# Design review: a minibinder for FliW

The target is the flagellar assembly factor FliW from Spirochaetota.

Target sequence: MNEKTNSFNSARFGKISYSEKQTVFFKDGLLGFENHRNFFVFIQGNDSVFYYLQSLDDPGLVFIISDPRLFVPDYALVVSNQDFEELAIENESDLEHWVIITVPEKLENMTANLQGPVIINKKNRQGKQVISLKDDYTTKYKIIRENQK

Starting binder sequence: MSEEVLKLLLEFFAELHERLMKRKGKKSESSPEELQKGYREQIEILESFAQDPSPANIIQKEEE

Computed backbone of the complex, before any changes:
């Protein structure tokens, strides 16, 4: 049983090696990118807080993602039963969830979209961006806060 | 970027790295100097996104 790796030329990162375990299929794409379905997740460096979701369909399309619990320790994933069922999740241990990071011109104003989490079923490598049922989550949560000291 | 902003970003990465390690149940094997170098490298990547945005970065902003 041989580990298989692939190579992809990212417009932003250059040549990246990835395995099939890193791939994610988004049947419905992502918000604003509904026709982009094939991605892989990778990290730059060791133990980074930011991961990258690179499109295999467009070398110039990459999303920055992170675990929302790093910013909001009690972040709760509240999604509809339909969204949960579409991912065919059998066990909670198969579930990953991420939020997309927006990097504006001034880095101190980086935000996370807490309202639109990206959910991945690790077992079948399917993903979906959903709209959280929790009303108080914002799409532009500032993750760098002066009072966090 | 200003020195004040750089300090804020380095503190941000240090805090989040600590939270990440706690969630993984492990301790970093990196020295303080290696961690700082890593944070600066990540900041450089973020600066590249700010100066040459991915289409994803632009579209998500428009959801404002």
């Amino acid at each position: 049983m041989n580990e298989k790796t692939n190579s992809f030329n990212s417009a932003r990162f250059g040549k990246i090696s990835y395995s099939e375990k890193q791939t994610v299929f988004f049947k419905d794409g992502l918000l604003g990118f509904e026709n982009h379905r094939n991605f892989f997740v990778f990290i730059q460096g060791n133990d980074s807080v930011f991961y990258y979701l690179q499109s295999l369909d467009d070398p110039g399309l990459v999303f920055i993602i992170s675990d929302p619990r790093l910013f909001v320790p009690d972040y709760a994933l509240v999604v509809s039963n339909q969204d949960f069922e579409e991912l065919a999740i059998e066990n909670e241990s198969d579930l990953e969830h991420w939020v997309i990071i927006t990097v504006p011109e001034k880095l101190e104003n980086m935000t996370a979209n807490l309202q639109g989490p990206v959910i991945i079923n690790k077992k079948n490598r399917q993903g979906k961006q959903v709209i959280s049922l929790k009303d108080d989550y914002t799409t532009k949560y500032k993750i760098i806060r002066e009072n966090q000291k | 970027m200003s020195e004040e902003v750089l300090k804020l970003l380095l503190e941000f990465f240090a805090e989040l790295h600590e939270r990440l390690m706690k969630r993984k149940g492990k301790k970093s094997e990196s020295s303080p100097e290696e961690l700082q170098k890593g944070y600066r490298e990540q900041i450089e990547i973020l600066e590249s996104f700010a100066q040459d945005p991915s289409p994803a970065n632009i579209i998500q902003k428009e959801e404002e």

All structures and binding outcomes here are computational predictions, and none comes from an assay.

## Polar contacts around the interface

R23L+D52I+N57A leaves computed binding about the same, so the starting sequence remains the working design. The binder's Arg23 forms a salt bridge with target Asp67 but lies near the like-charged Arg69; leucine gives up both charge interactions and rests against Arg69 and Leu70. Binder Ile52 keeps the backbone hydrogen bond to target Arg12, while Ala57 loses asparagine's bond to the target's Val103 backbone. These effects may be small or may cancel.

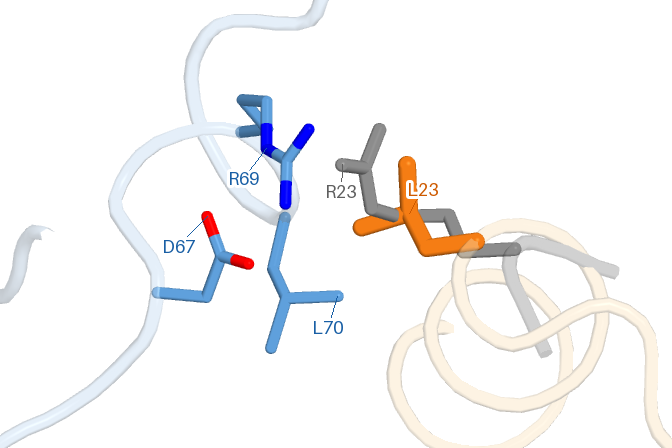
R23L beside target Asp67, Arg69 and Leu70, with the old side chain gray, the new one orange and target residues blue. Only one of the repeated predictions is pictured each time, with dashes for its possible hydrogen bonds; only those that persist from model to model count as bonds in the text.

With R19Q, in helix 1, computed binding holds steady, and arginine stays. Glutamine still touches target Leu70 but no longer bonds to its backbone, and binder Phe12 loses contact with target Phe71. Neither interaction appears decisive.

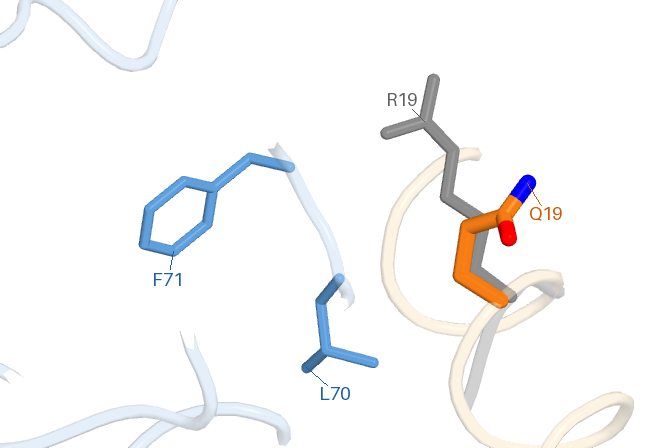
R19Q with target Leu70 and Phe71.

S48Y, in helix 2, makes no real difference to computed binding and is set aside. Serine hydrogen-bonds to target Arg12 through both backbone and side chain. Tyrosine lies against that arginine instead, perhaps an even trade.

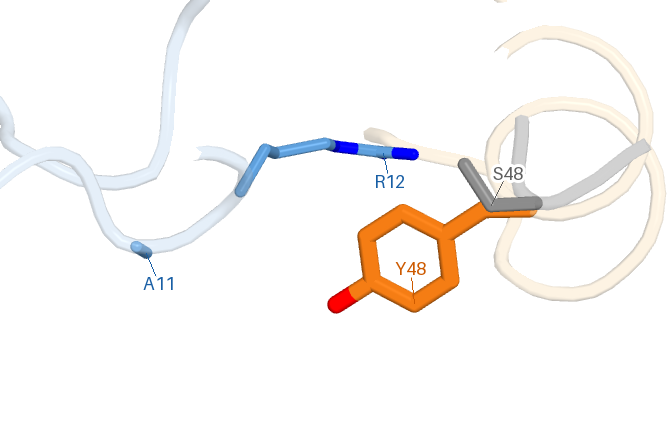
S48Y near target Ala11 and Arg12.

Computed binding is also level for S54E, which is not kept. In the loop before helix 3, serine's hydrogen bond to the target's Val62 backbone gives way to a glancing contact with Arg12. Despite the opposite charges, no salt bridge appears.

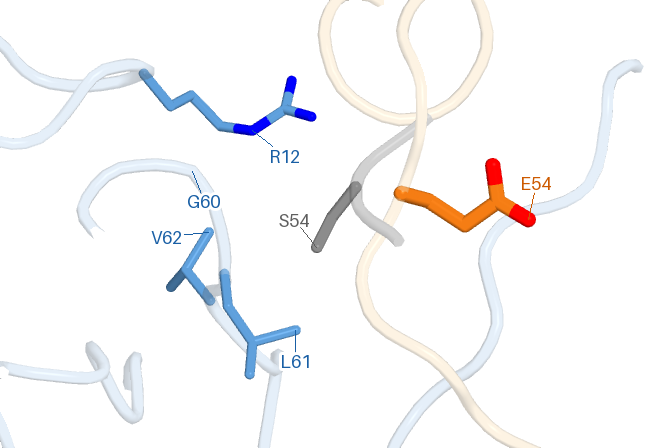
S54E with target Arg12, Gly60, Leu61 and Val62.

## Helices 1 and 2 against the target

L16A sends computed binding up and becomes the working design. Leucine, in helix 1, touches target Val49 and Phe71, whereas alanine reaches only Val49. Around it, binder Phe12 gains target Val49, binder Arg19 gains target Pro73, and binder Leu9 replaces Leu8 against target Ile144. The smaller side chain may let the helix settle more comfortably on this hydrophobic surface.

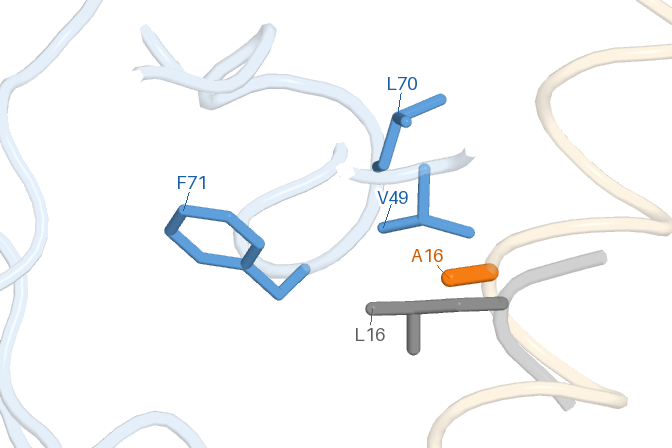
L16A with target Val49, Leu70 and Phe71.

Under R23A+S48D+A50P, computed binding goes down sharply, and the variant is dropped. Binder Ala23 loses target Arg69, while Asp48 keeps its backbone bond to target Arg12. At binder position 50, alanine's contact with target Glu105 becomes a light brush by proline. The binder shifts, and its Asp52 loses the backbone bond to Arg12. Proline lacks the amide hydrogen that helices use and may distort helix 2, though its effect is not isolated.

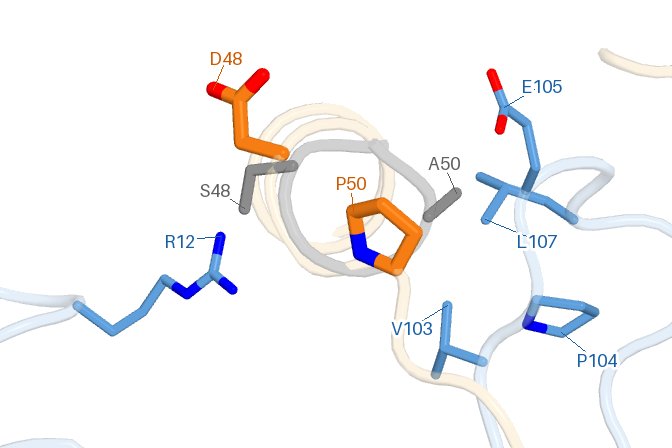
A50P and S48D with target Arg12, Val103, Pro104, Glu105 and Leu107.

## Helix 3 and the start of helix 1

Computed binding goes up with V5E+N57Q+I59F, and all three mutations join L16A in the working design. Where binder Val5 simply touches target Glu108, glutamate adds contact with Lys106 and bonds to the backbone of Leu107 and Glu108, despite the nearby like charge. Binder Gln57 bonds to the backbone of target Ile101 and Val103, a stretch that asparagine only grazes in the preceding design. Binder Phe59 covers target Leu31, Gly32 and Phe33, where isoleucine has no lasting contact. The binder's Gln42 and Gln60 also gain hydrogen bonds. Any of these changes could contribute.

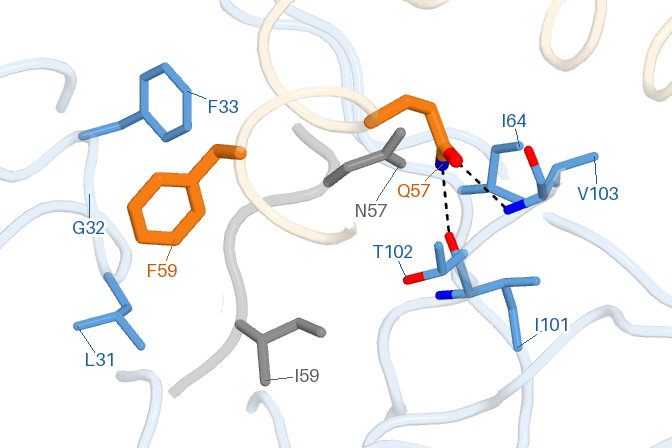
N57Q and I59F with target Leu31, Gly32, Phe33, Ile101, Thr102 and Val103.

F59L takes computed binding down, so phenylalanine stays. Leucine keeps target Gly32 and Phe33 but misses Leu31. Binder Gln42 and Gln60 lose their bonds to the target backbone, and Gln57 no longer rests on target Val103, suggesting that the ring helps seat more than its own patch.

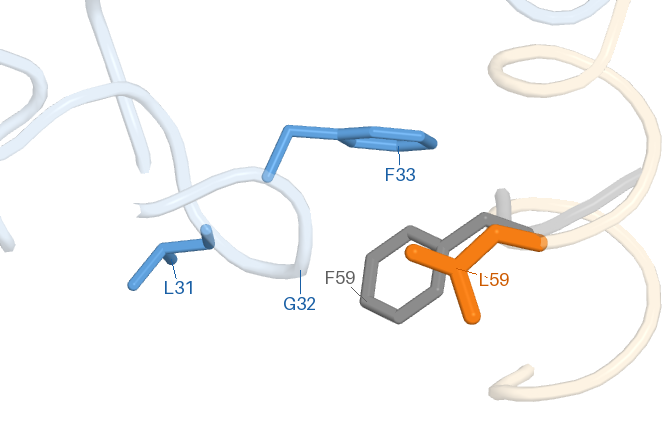
F59L with target Leu31, Gly32 and Phe33.

For L8E+L9M+Q42M, computed binding goes down, and nothing is carried forward. Binder position 8 trades contact with target Glu146 for a negative charge near Glu108. Binder Met9 adds target Met110, while Met42 meets target Phe50 but gives up glutamine's hydrogen bonds to target Ser48 and Val49. Binder Glu5 also loses its bonds to the target backbone. Repulsion and lost polar contacts are both plausible causes.

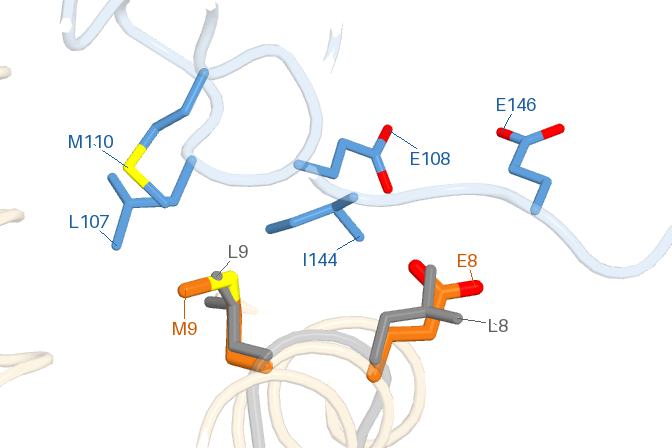
L9M and L8E with target Leu107, Glu108, Met110, Ile144 and Glu146.

F59Q brings computed binding down and is discarded. Like leucine, glutamine reaches target Gly32 and Phe33 without Leu31, and the binder's Gln57 and Gln60 again lose contacts. Binder Glu63 picks up Leu31, apparently without making up the difference. Since an aliphatic and a polar replacement both fall short, the broad aromatic ring probably matters.

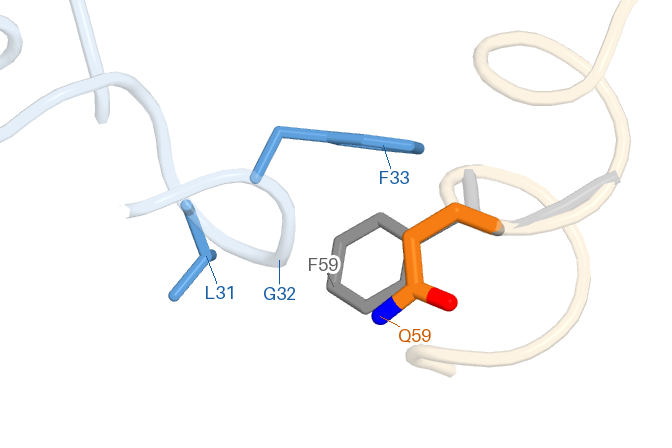
F59Q with target Leu31, Gly32 and Phe33.

With L9F, computed binding goes down, and leucine is retained. Phenylalanine keeps target Leu107 and Ile144 and adds Glu108 and Met110, so the contacts alone do not explain the result. The ring may be too bulky for this site.

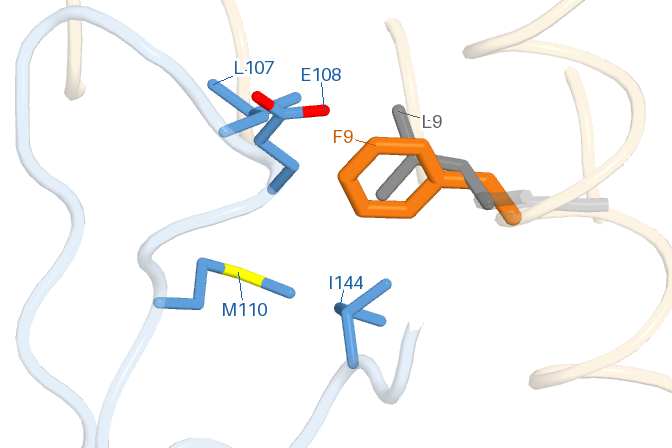
L9F among target Leu107, Glu108, Met110 and Ile144.

## The helix 2 core and the surrounding rim

R23Q leaves computed binding essentially unchanged and is not adopted. Glutamine only skims target Asp67, Arg69 and Leu70. As with leucine here, losing the attraction to Asp67 may be offset by relief from the repulsion with Arg69.

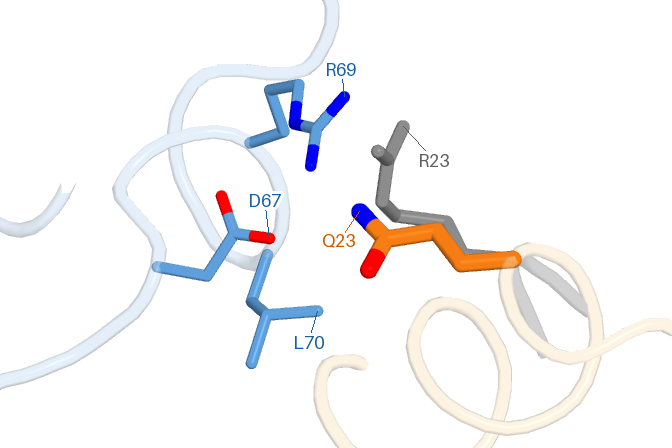
R23Q beside target Asp67, Arg69 and Leu70.

L20V+A50Y+A56I drives computed binding far down, leaving the working design as it is. Binder Val20 keeps target Leu70 but loses Asp47, Tyr50 adds target Pro104, and position 56 switches from target Phe63 to Phe33. Binder Lys26 loses its salt bridge to target Asp47, and Gln57 its bond to target Ile101. Larger side chains at the alanine sites may hold the binder out of position, but no single mutation can be blamed.

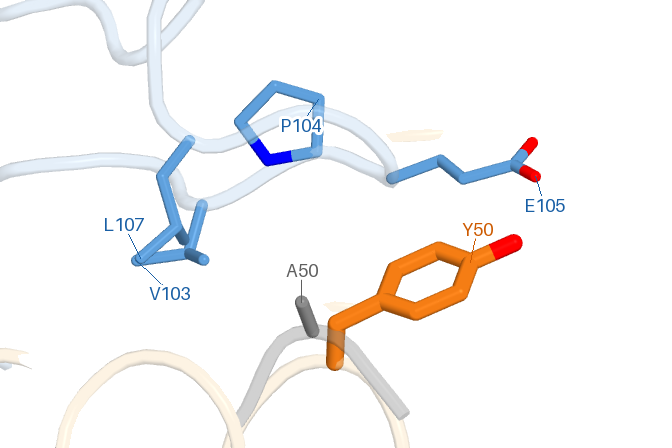
A50Y with target Val103, Pro104, Glu105 and Leu107.

Computed binding goes down steeply for R23N+I43T+L46Y, which is rejected. The variant cannot be placed reliably on the target, so its contacts are unknown. In the working design, Leu46 nestles among target Phe50, Val103, Leu107 and Met110, while Ile43 only grazes Leu107. A larger, more polar tyrosine in that hydrophobic cluster is the likeliest cause, although it is not tested alone.

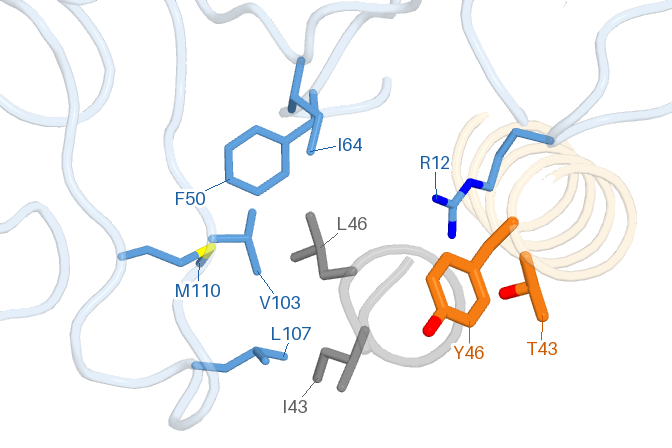
L46Y and I43T laid onto the working design's pose, with target Phe50, Val103, Leu107 and Met110.

E4S+F49Y+Q60W also sends computed binding far down and is dropped. Binder position 4 makes no stable contact either way. Binder Tyr49 gains target Val103 and a bond to the Val62 backbone, but loses phenylalanine's aromatic partners, target Phe13 and Tyr52. Binder Trp60 still touches target Thr102 but loses Ile100 and glutamine's hydrogen bonds to Ile101 and Thr102. The binder's Gln42 and Ser48 lose hydrogen bonds too. The damage plausibly comes from position 49, position 60 or both.

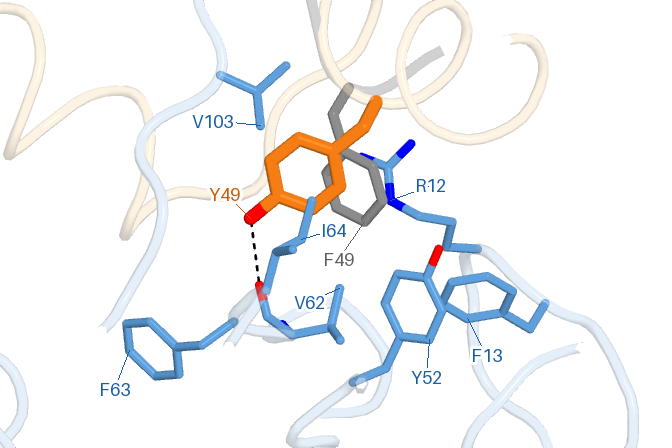
F49Y with target Arg12, Phe13, Tyr52, Val62, Ile64 and Val103.

After E64Q, computed binding is about where it was, and glutamate stays. At the binder's C-terminus, glutamine lies against target Lys140, which glutamate scarcely reaches. A contact at a probably mobile chain end seems to add little.

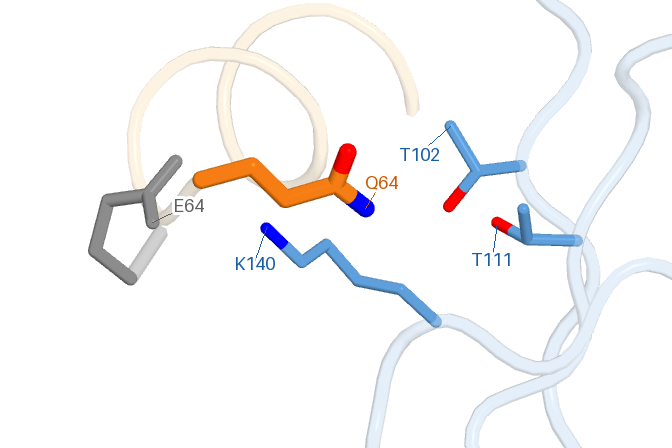
E64Q near target Thr102, Thr111 and Lys140.

## The interface as a whole

The best design carries V5E+L16A+N57Q+I59F. Its computed binding is far above that of the start, and its interface is predicted with confidence.

Final binder sequence: MSEEELKLLLEFFAEAHERLMKRKGKKSESSPEELQKGYREQIEILESFAQDPSPAQIFQKEEE

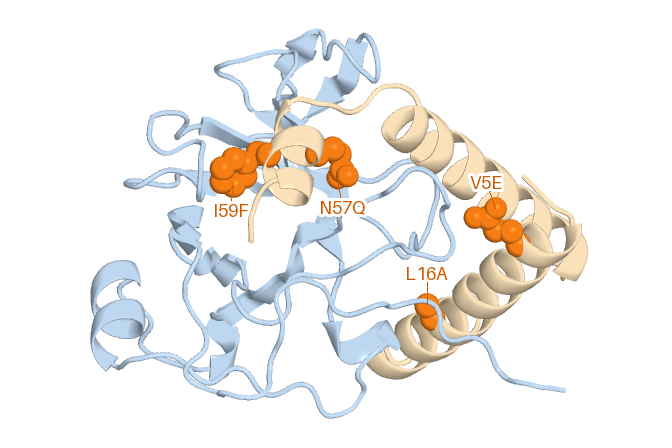
The final complex, with the target pale blue, the binder pale orange and side chains that differ from the start as orange spheres.

The predictions favor a closely fitted hydrophobic core. Binder Leu46 sits among target Phe50, Val103, Leu107 and Met110, and binder Phe49 meets target Phe13 and Tyr52. The binder's own Phe12 and Phe13, never varied, cover target Val49 and Phe50. Single mutations give the clearest preferences on the binder: small alanine over leucine at 16, leucine over phenylalanine at 9, and aromatic phenylalanine at 59, facing target Leu31 to Phe33.

Around that core, the favored design bonds to the target backbone through the polar side chains of Glu5, Gln42, Gln57 and Gln60, although each is varied only in combination. Binder positions 19, 23, 48, 54 and 64 tolerate the single mutations tried, with no predicted gain.

The combined variants suggest avoiding tyrosine at binder positions 46 and 49, proline or bulk at 50, a larger residue at 56, and an acid at 8. On FliW, added contacts do not reliably raise computed binding, so each side chain should be sized to its site.